# Editing a minibinder against a calponin-homology domain

The starting design was a 67-residue minibinder that laid its second and third helices against a calponin-homology (CH) domain-containing protein from Adineta steineri. All structures and binding effects described here were computed, and none was measured.

Target sequence: MTSRNVRGGGAMGGGGAAKAGGEQGGNAAANPTTIKERLLAWCQQATQGYQHVNVTNFSSSWADGMAFCALVHHYLPTSINYEALNPKDRRKNFEIAFKAAEDHGCAPLLDVNDMIEMGNKPDWKCVFTYIQSLYKHFVMMPQAMAARAAATQAGSH

Starting binder sequence: SMLEEALERFIEALENGGDMTREEKYGGFFFFVVLALSLPGVTPEEIREKFRRIADALDASLAADAQ

This is the structural model for those sequences.
Amino acid sequence: MTSRNVRGGGAMGGGGAAKAGGEQGGNAAANPTTIKERLLAWCQQATQGYQHVNVTNFSSSWADGMAFCALVHHYLPTSINYEALNPKDRRKNFEIAFKAAEDHGCAPLLDVNDMIEMGNKPDWKCVFTYIQSLYKHFVMMPQAMAARAAATQAGSH
Amino acid sequence: SMLEEALERFIEALENGGDMTREEKYGGFFFFVVLALSLPGVTPEEIREKFRRIADALDASLAADAQ
Repeated sequence: MTSRNVRGGGAMGGGGAAKAGGEQGGNAAANPTTIKERLLAWCQQATQGYQHVNVTNFSSSWADGMAFCALVHHYLPTSINYEALNPKDRRKNFEIAFKAAEDHGCAPLLDVNDMIEMGNKPDWKCVFTYIQSLYKHFVMMPQAMAARAAATQAGSH
Repeated sequence: SMLEEALERFIEALENGGDMTREEKYGGFFFFVVLALSLPGVTPEEIREKFRRIADALDASLAADAQ
């Protein structure tokens, strides 16, 4: 039933670079845009192939809740019936995505009423912050746990 | 920690009208949001509070620039 559970290379290049924290120097503002661009690329990879989703920013692309549902479904495919969603049911889409993520341990940083009130141009700062928290939970924490587990097995004797 | 101190200094610079360009304000927002989410031992309530302070300070600072 879920032919879209192809694991994108979410771990492939993005995970370690955010920790470098180094200044690029010389070229205008490249460092801050690199953080934003890397997170946006992750969103695009994770939602590839999902109907009704085309992530191009941290504002209007998230306004109907479908991108949140797709992103969460990509990592938690049993938590959301994606095929039953309707882009017009914005409130329901936010509720489904945020609840599924919270049930998985993601901090509930966005309020559904606030998202609805912001309409077609949600505050990009709020959306970015939440998406970064999802990246931490879906990508960074599992990678750290897997590396720790591998080190424990390798070091057992 | 030094990371928490750096975050507080950034927020204070935004709140007090420090000598940051618009690009530095946006870049600081992205960087310190990533740092704030990485701090150990924070509860969801603490994360929401830190984010609210950062976002509010940025909005106020950018609004002052538009004057």

On the binder's second helix, Tyr26, Phe29 and Phe30 gathered around the target's Trp124, while Val33, Val34 and Leu37 followed the target helix from Phe128 to Lys136. On the third helix, Pro44, Ile47 and Arg48 met a target loop at Ala107 and Leu109. Farther along, the binder's Phe51, Ala55, Leu58 and Asp59 surrounded the target's Lys125.

Each step edited the working design, meaning the best binder so far, and was compared with it.

## Step 1: Tyrosine in place of Phe31

The binder's Phe31 only grazed the target's Ile35. With tyrosine there, predicted binding was about the same, and the edit was set aside. The pose shifted and binder Leu58 left target Lys125, but the new ring still just brushed Ile35, suggesting that its hydroxyl added little.

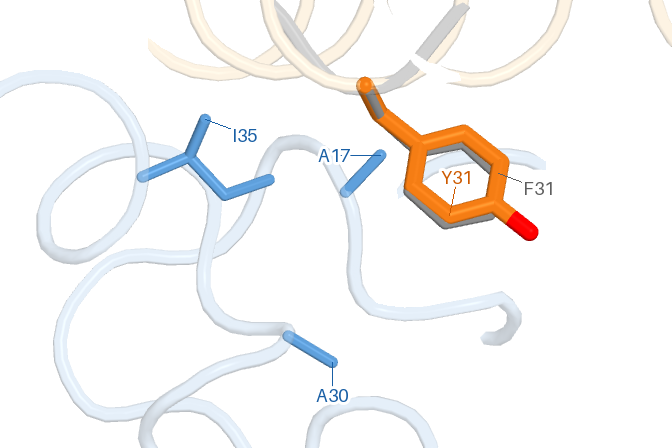
Tyrosine (orange) in place of Phe31 (gray), near target Ala17, Ala30 and Ile35 (blue), with the old binder laid onto the new pose. Only one of the repeated predictions is pictured each time, with dashes for its possible hydrogen bonds; the description keeps to bonds found in a majority of the models.

## Step 2: Leucine in place of Phe29

The ring of binder Phe29 rested against the target's Trp124 and Lys125. The leucine variant scored far below the working design, so phenylalanine stayed. No reliable bound arrangement emerged. Leucine is also hydrophobic, but probably could not cover those side chains as a broad, flat ring did.

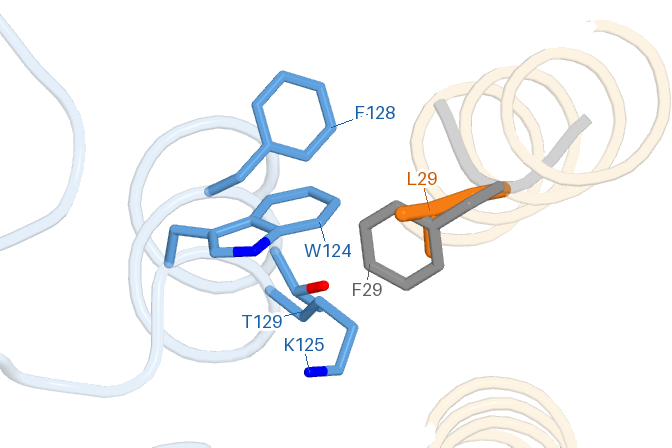
Leucine in place of Phe29, overlaid on the earlier pose beside target Trp124, Lys125, Phe128 and Thr129.

## Step 3: Methionine in place of Phe30, valine in place of Ile47

Binder Phe30 touched the target's Pro32, Lys36, Trp124 and Phe128, while binder Ile47 met target Leu109. Changing both left predicted binding essentially level, and neither edit was kept. Both new residues retained those partners, although the pose moved and binder Leu58 lost target Trp124. Apparently neither position demanded its original shape.

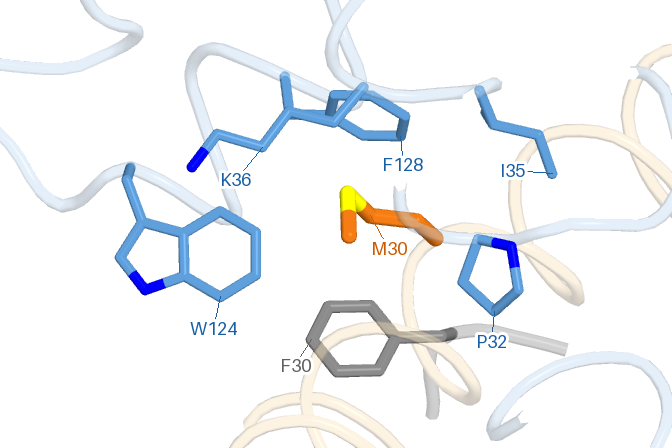
Methionine in place of Phe30, among target Pro32, Ile35, Lys36, Trp124 and Phe128.

## Step 4: Tryptophan in place of Asp59

Binder Asp59 formed a salt bridge with target Lys125, but also lay near the like charge of target Asp123. Tryptophan made predicted binding far weaker and was dropped. The binder could no longer be placed with confidence, perhaps because of the missing salt bridge, the added bulk, or both.

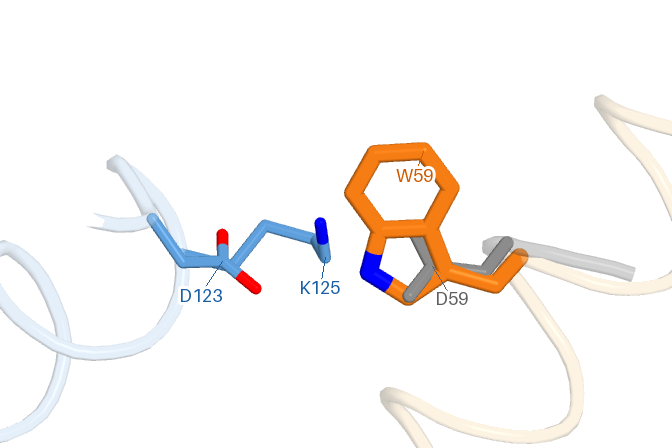
Tryptophan in place of Asp59, overlaid on the earlier pose near target Asp123 and Lys125.

## Step 5: Glutamine in place of Asp59

Glutamine put a neutral, polar side chain where binder Asp59 had paired with target Lys125. This variant also scored far below the working design, and aspartate remained. Its pose was uncertain. Since a modest side chain fared poorly too, loss of the negative charge was the likelier explanation for both results.

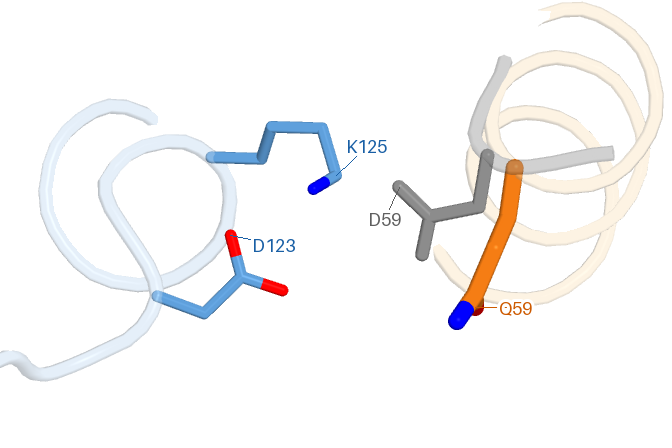
Glutamine in place of Asp59, superimposed on the earlier pose with target Asp123 and Lys125.

## Step 6: Tryptophan in place of Glu23, valine in place of Phe30

Binder Glu23 had no consistent partner, whereas Phe30 lay against the target's Pro32, Lys36, Trp124 and Phe128. Predicted binding was much weaker with the pair, which was discarded. There was no dependable pose to inspect. Short, branched valine may have lacked the reach needed here, but the tryptophan could also have been responsible.

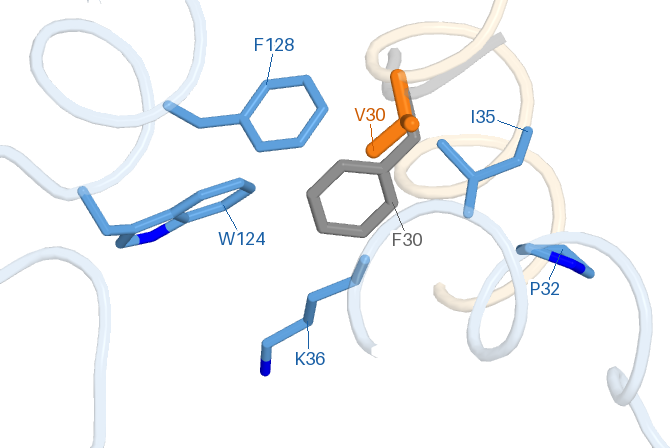
Valine in place of Phe30, overlaid on the earlier pose among target Pro32, Ile35, Lys36, Trp124 and Phe128.

## Step 7: Leucine in place of Phe29, glycine in place of Pro40

Binder Phe29 leaned on the target's Trp124 and Lys125, and Pro40 sat in a binder loop without lasting target contact. Together the edits scored far below the working design and were left behind. The binder's placement was again unresolved. Leucine alone had done the same, so glycine evidently offered no rescue.

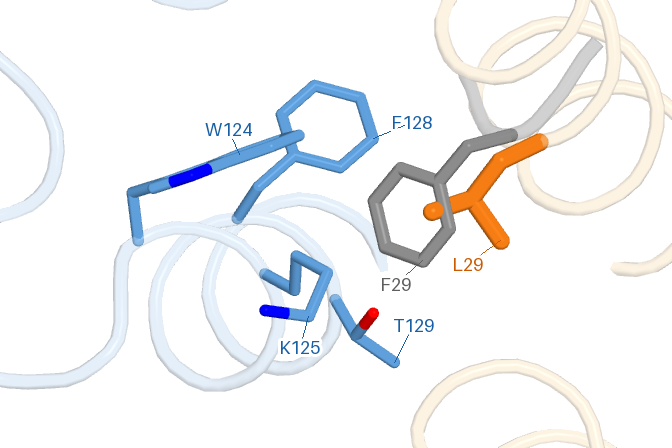
Leucine in place of Phe29 in the double variant, laid onto the earlier pose by target Trp124, Lys125, Phe128 and Thr129.

## Step 8: Aspartate in place of Val33

Binder Val33 nestled against the target's Phe128 and Thr129. With aspartate, predicted binding became far weaker, so valine was retained. No convincing complex was modelled. Pressing a carboxylate against this largely nonpolar patch would probably strip away its water without supplying an opposite charge.

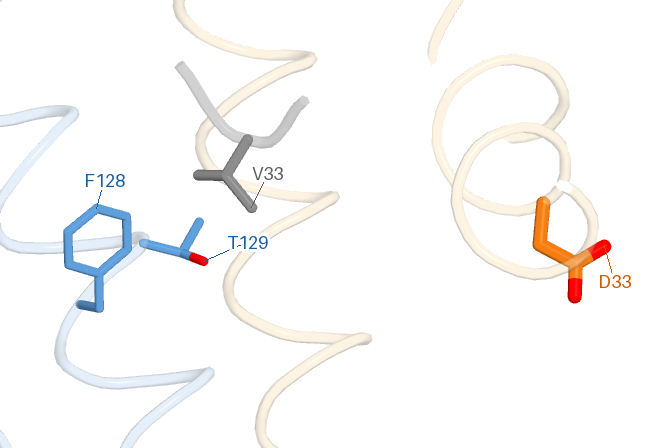
Aspartate in place of Val33, superimposed on the earlier pose next to target Phe128 and Thr129.

## Step 9: Leucine in place of both Gly27 and Arg48

Binder Gly27 lightly brushed target Pro32, and binder Arg48 lay along target Leu109. The double leucine variant fell far below the working design and was not kept. It had no trustworthy pose. Crowding at position 27 and loss of arginine's polar tip were both plausible causes that this step could not separate.

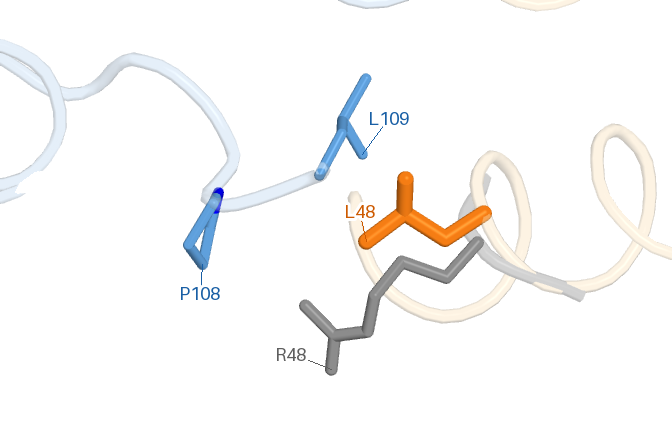
Leucine in place of Arg48, overlaid on the earlier pose beside target Pro108 and Leu109.

## Step 10: Arginine in place of Phe31

This edit put a positive charge where binder Phe31 had skimmed target Ile35. Predicted binding was far stronger, and the variant became the working design.

Arg31 made only glancing contact with the target's Pro32 and Ile35. Elsewhere, binder Arg48 lost its packing against target Leu109, as did binder Leu58 against target Lys125. These contacts did not explain the gain, though arginine may suit a partly exposed edge better than an aromatic ring.

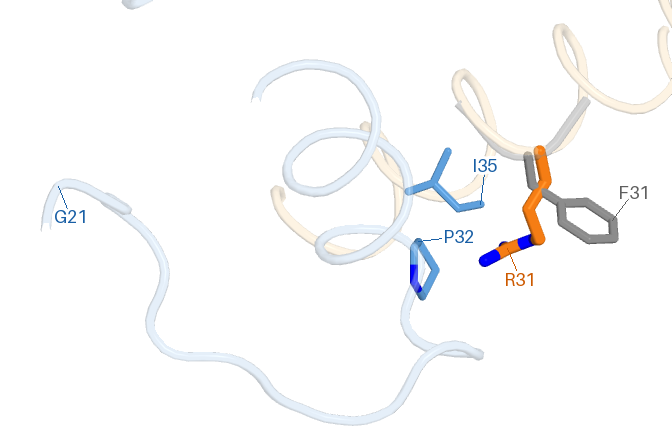
Arginine in place of Phe31, near target Gly21, Pro32 and Ile35.

## Step 11: Lysine in place of Phe51

Binder Phe51 covered the target's Lys125, Cys126 and Thr129. Lysine scored far below the new working design and was rejected. The bound position became uncertain, possibly because the edit both removed a hydrophobic surface and brought a positive charge close to the target's own lysine.

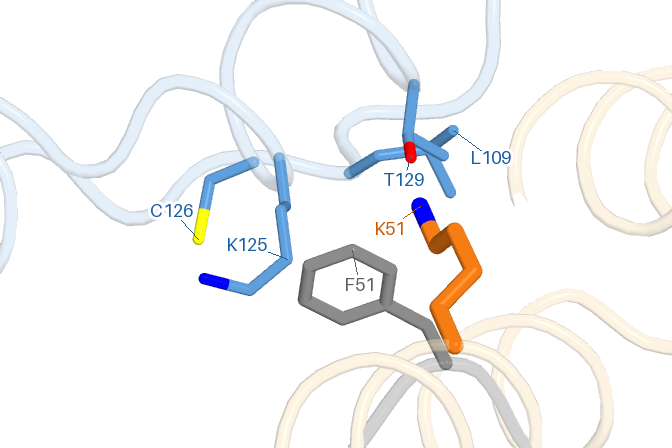
Lysine in place of Phe51, laid onto the earlier pose among target Leu109, Lys125, Cys126 and Thr129.

## Step 12: Glutamate in place of Asp19, tyrosine in place of Arg31

Asp19, in a binder loop, had no regular target contact, while Arg31 grazed the target's Pro32 and Ile35. The pair gave much weaker predicted binding, and the working design stood.

In the shifted pose, Glu19 remained unengaged, Tyr31 brushed target Ile35, and binder Arg48 regained target Leu109. Losing arginine was the likely cause, since tyrosine had earlier only matched phenylalanine, but Glu19 was never tested alone.

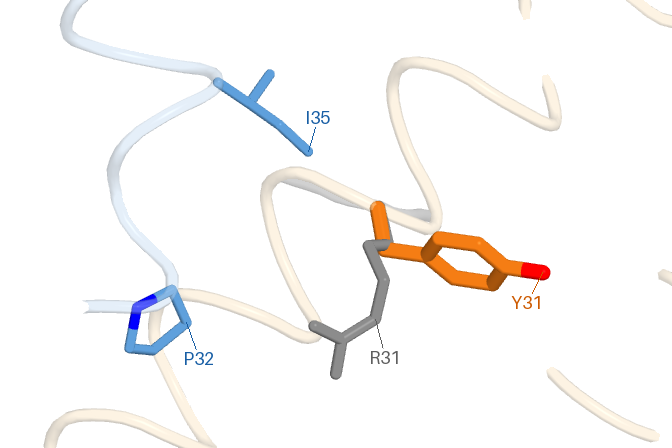
Tyrosine in place of Arg31, beside target Pro32 and Ile35.

## Step 13: Tryptophan in place of Val33

Binder Val33 now touched the target's Phe128, Thr129 and Gln132. Tryptophan put the variant far below the working design, so valine stayed again. No clear pose was found, and the large ring probably did not fit. Taken with the aspartate result, this suggested a site for something both small and nonpolar.

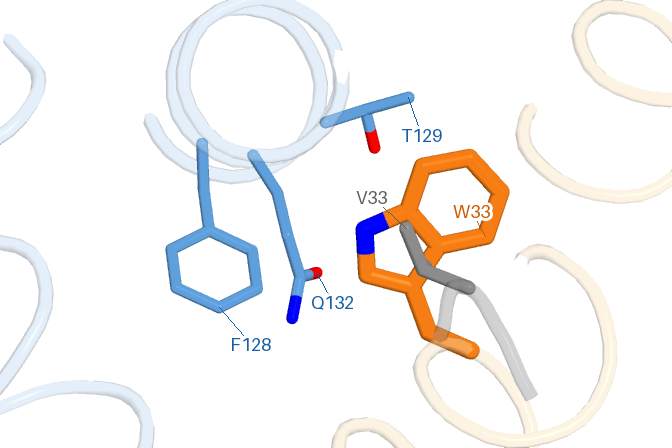
Tryptophan in place of Val33, with target Phe128, Thr129 and Gln132.

## Step 14: Glutamate in place of Tyr26

Binder Tyr26 rested its ring on target Trp124. With glutamate, predicted binding was stronger, and the edit joined Arg31 in the working design.

Glu26 still lay against that tryptophan. As the pose adjusted, binder Arg31 settled onto target Pro32, and binder Phe30 lost a contact with target Ile35. A negative charge may have suited this lysine-bearing face of the target, although Glu26 showed no salt bridge in this model.

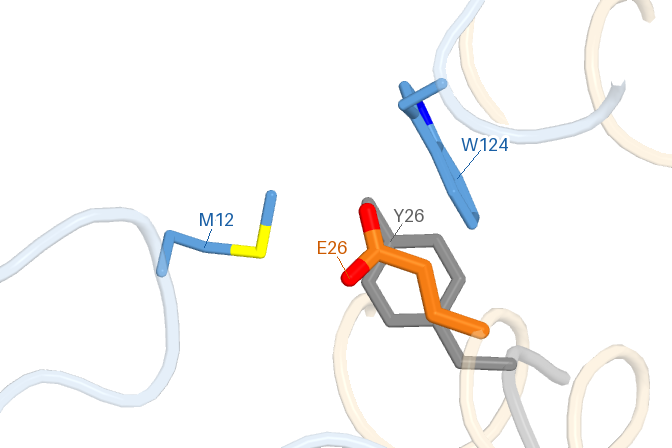
Glutamate in place of Tyr26, near target Met12 and Trp124.

## Step 15: Glutamine in place of Arg48, threonine in place of Leu58

Binder Arg48 hydrogen-bonded to the backbone of target Pro108, and binder Leu58 touched target Trp124. Replacing both scored far below the working design, and neither edit was carried forward. Gln48 instead met target Leu109, and Thr58 met target Lys125. The lost hydrogen bond, the lost tryptophan contact or threonine's poorer fit in helices could each have contributed.

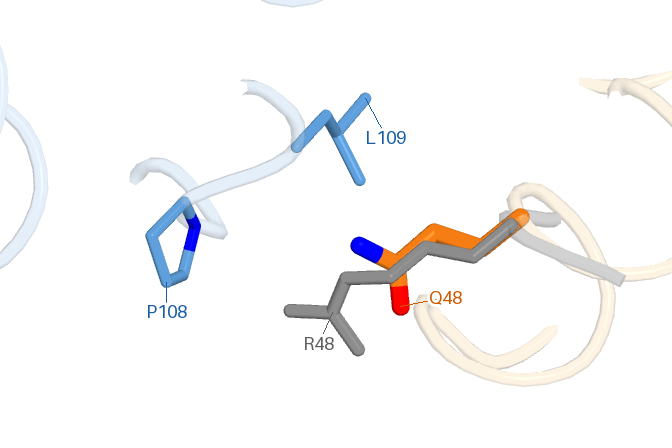
Glutamine in place of Arg48, alongside target Pro108 and Leu109.

## Step 16: Leucine in place of Ala55

The methyl group of binder Ala55 sat against target Lys125. Predicted binding dropped sharply with leucine, so alanine was kept. Leu55 reached the same lysine, but the pose changed and binder Leu58 came off target Trp124. The extra bulk may have wedged this end of the helix out of position.

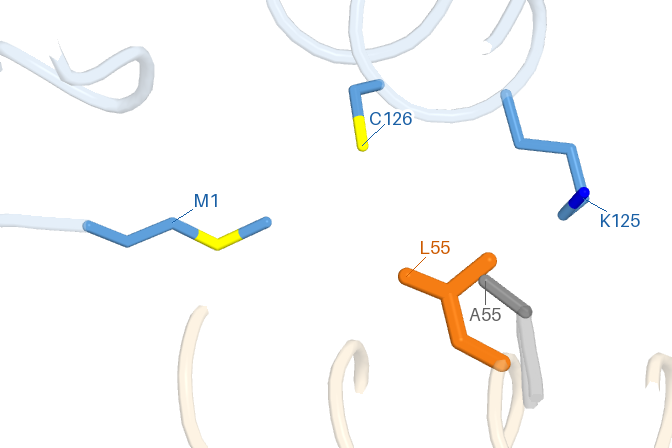
Leucine in place of Ala55, with target Met1, Lys125 and Cys126.

## Step 17: Phenylalanine in place of Arg31, arginine in place of Ala55

Binder Arg31 lay on target Pro32, and binder Ala55 on target Lys125. This combination scored far below the working design and was set aside.

The binder shifted, leaving Phe31 without a stable partner and Arg55 against the target's Lys125 and Cys126. Either edit may have hurt: one reversed an earlier gain, and the other put bulk and positive charge beside a lysine.

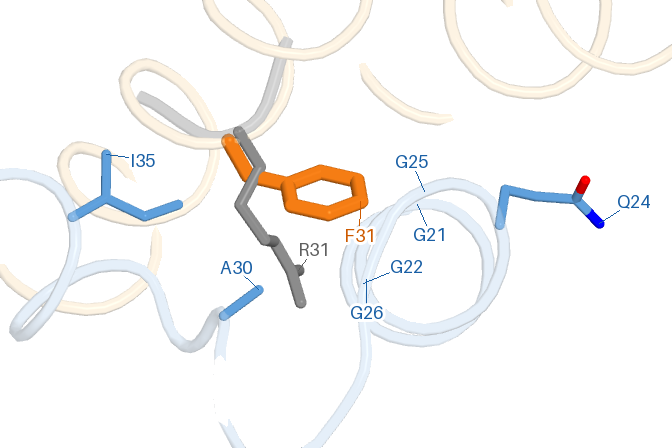
Phenylalanine in place of Arg31, with the old binder laid onto the new pose near target Gly21, Gly22, Gln24, Gly25, Gly26, Ala30 and Ile35.

## Step 18: Glutamate in place of Phe30, leucine in place of Ile47

Binder Phe30 contacted the target's Lys36, Trp124 and Phe128, and binder Ile47 touched target Leu109. The pair scored above the working design, and both edits were adopted.

Glu30 lay against the target's Ile35, Lys36 and Phe128 and hydrogen-bonded to the Lys36 backbone, while Leu47 kept target Leu109. In the shifted pose, binder Glu26 gained a salt bridge to target Lys36, binder Phe29 reached target Phe128, and binder Arg48 returned to target Leu109. In exchange, binder Arg31 lost target Pro32, and binder Phe51 lost target Lys125 and Cys126. The new polar contacts plausibly drove the gain, but neither edit was tested alone.

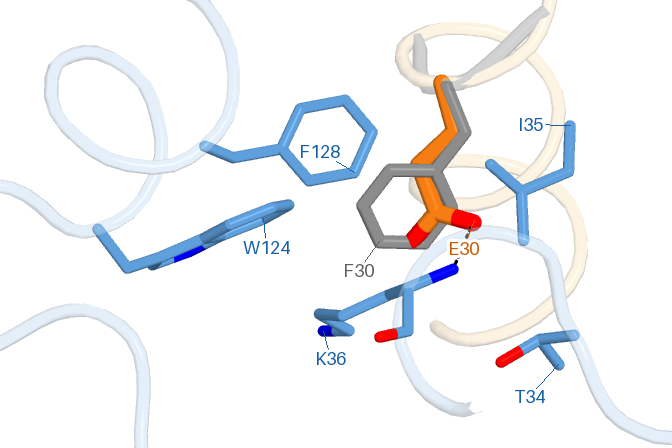
Glutamate in place of Phe30, with the old binder laid onto the new pose among target Thr34, Ile35, Lys36, Trp124 and Phe128.

## The resulting design

The best design carried glutamate in place of both Tyr26 and Phe30, arginine in place of Phe31, and leucine in place of Ile47. Its predicted binding was far stronger than that of the starting design, and its interface was modelled with confidence.

Final binder sequence: SMLEEALERFIEALENGGDMTREEKEGGFERFVVLALSLPGVTPEELREKFRRIADALDASLAADAQ

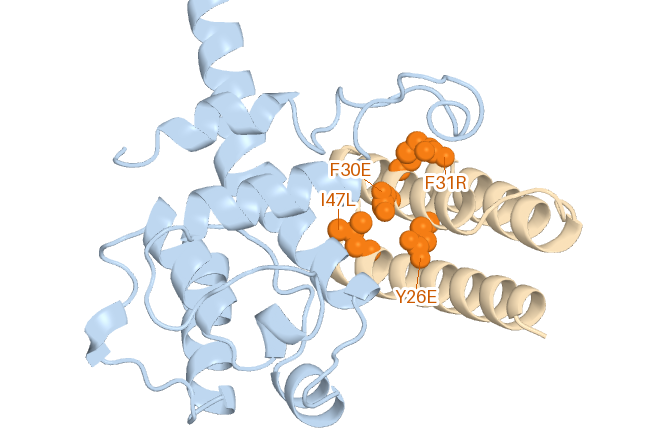
The whole final complex, with the target pale blue, the binder pale orange and the side chains that differ from the start as orange spheres.

## What this target wants from a binder

The predictions favor a hydrophobic center along the target helix that carries Trp124, Phe128 and Thr129. On the binder, that means aromatic rings at 29 and 51 and small nonpolar side chains at 33 and 55. Binder Val34 and Leu37 extend this surface, although neither was varied. At the target's Ala107 to Leu109 loop, the favored design uses binder Pro44, an aliphatic residue at 47, and Arg48 with its hydrogen bond to the target backbone.

Around that center, the predictions favor charge. Binder Asp59 pairs with target Lys125, and binder glutamates at 26 and 30 engage the side chain and backbone of target Lys36. Arginine is preferred to an aromatic ring at binder position 31, for reasons the contacts leave open.

The binder edits to avoid, on these predictions, are trading the ring at 29 for leucine, putting aspartate at 33 or lysine at 51, adding bulk at 33 or 55, and removing the negative charge at 59.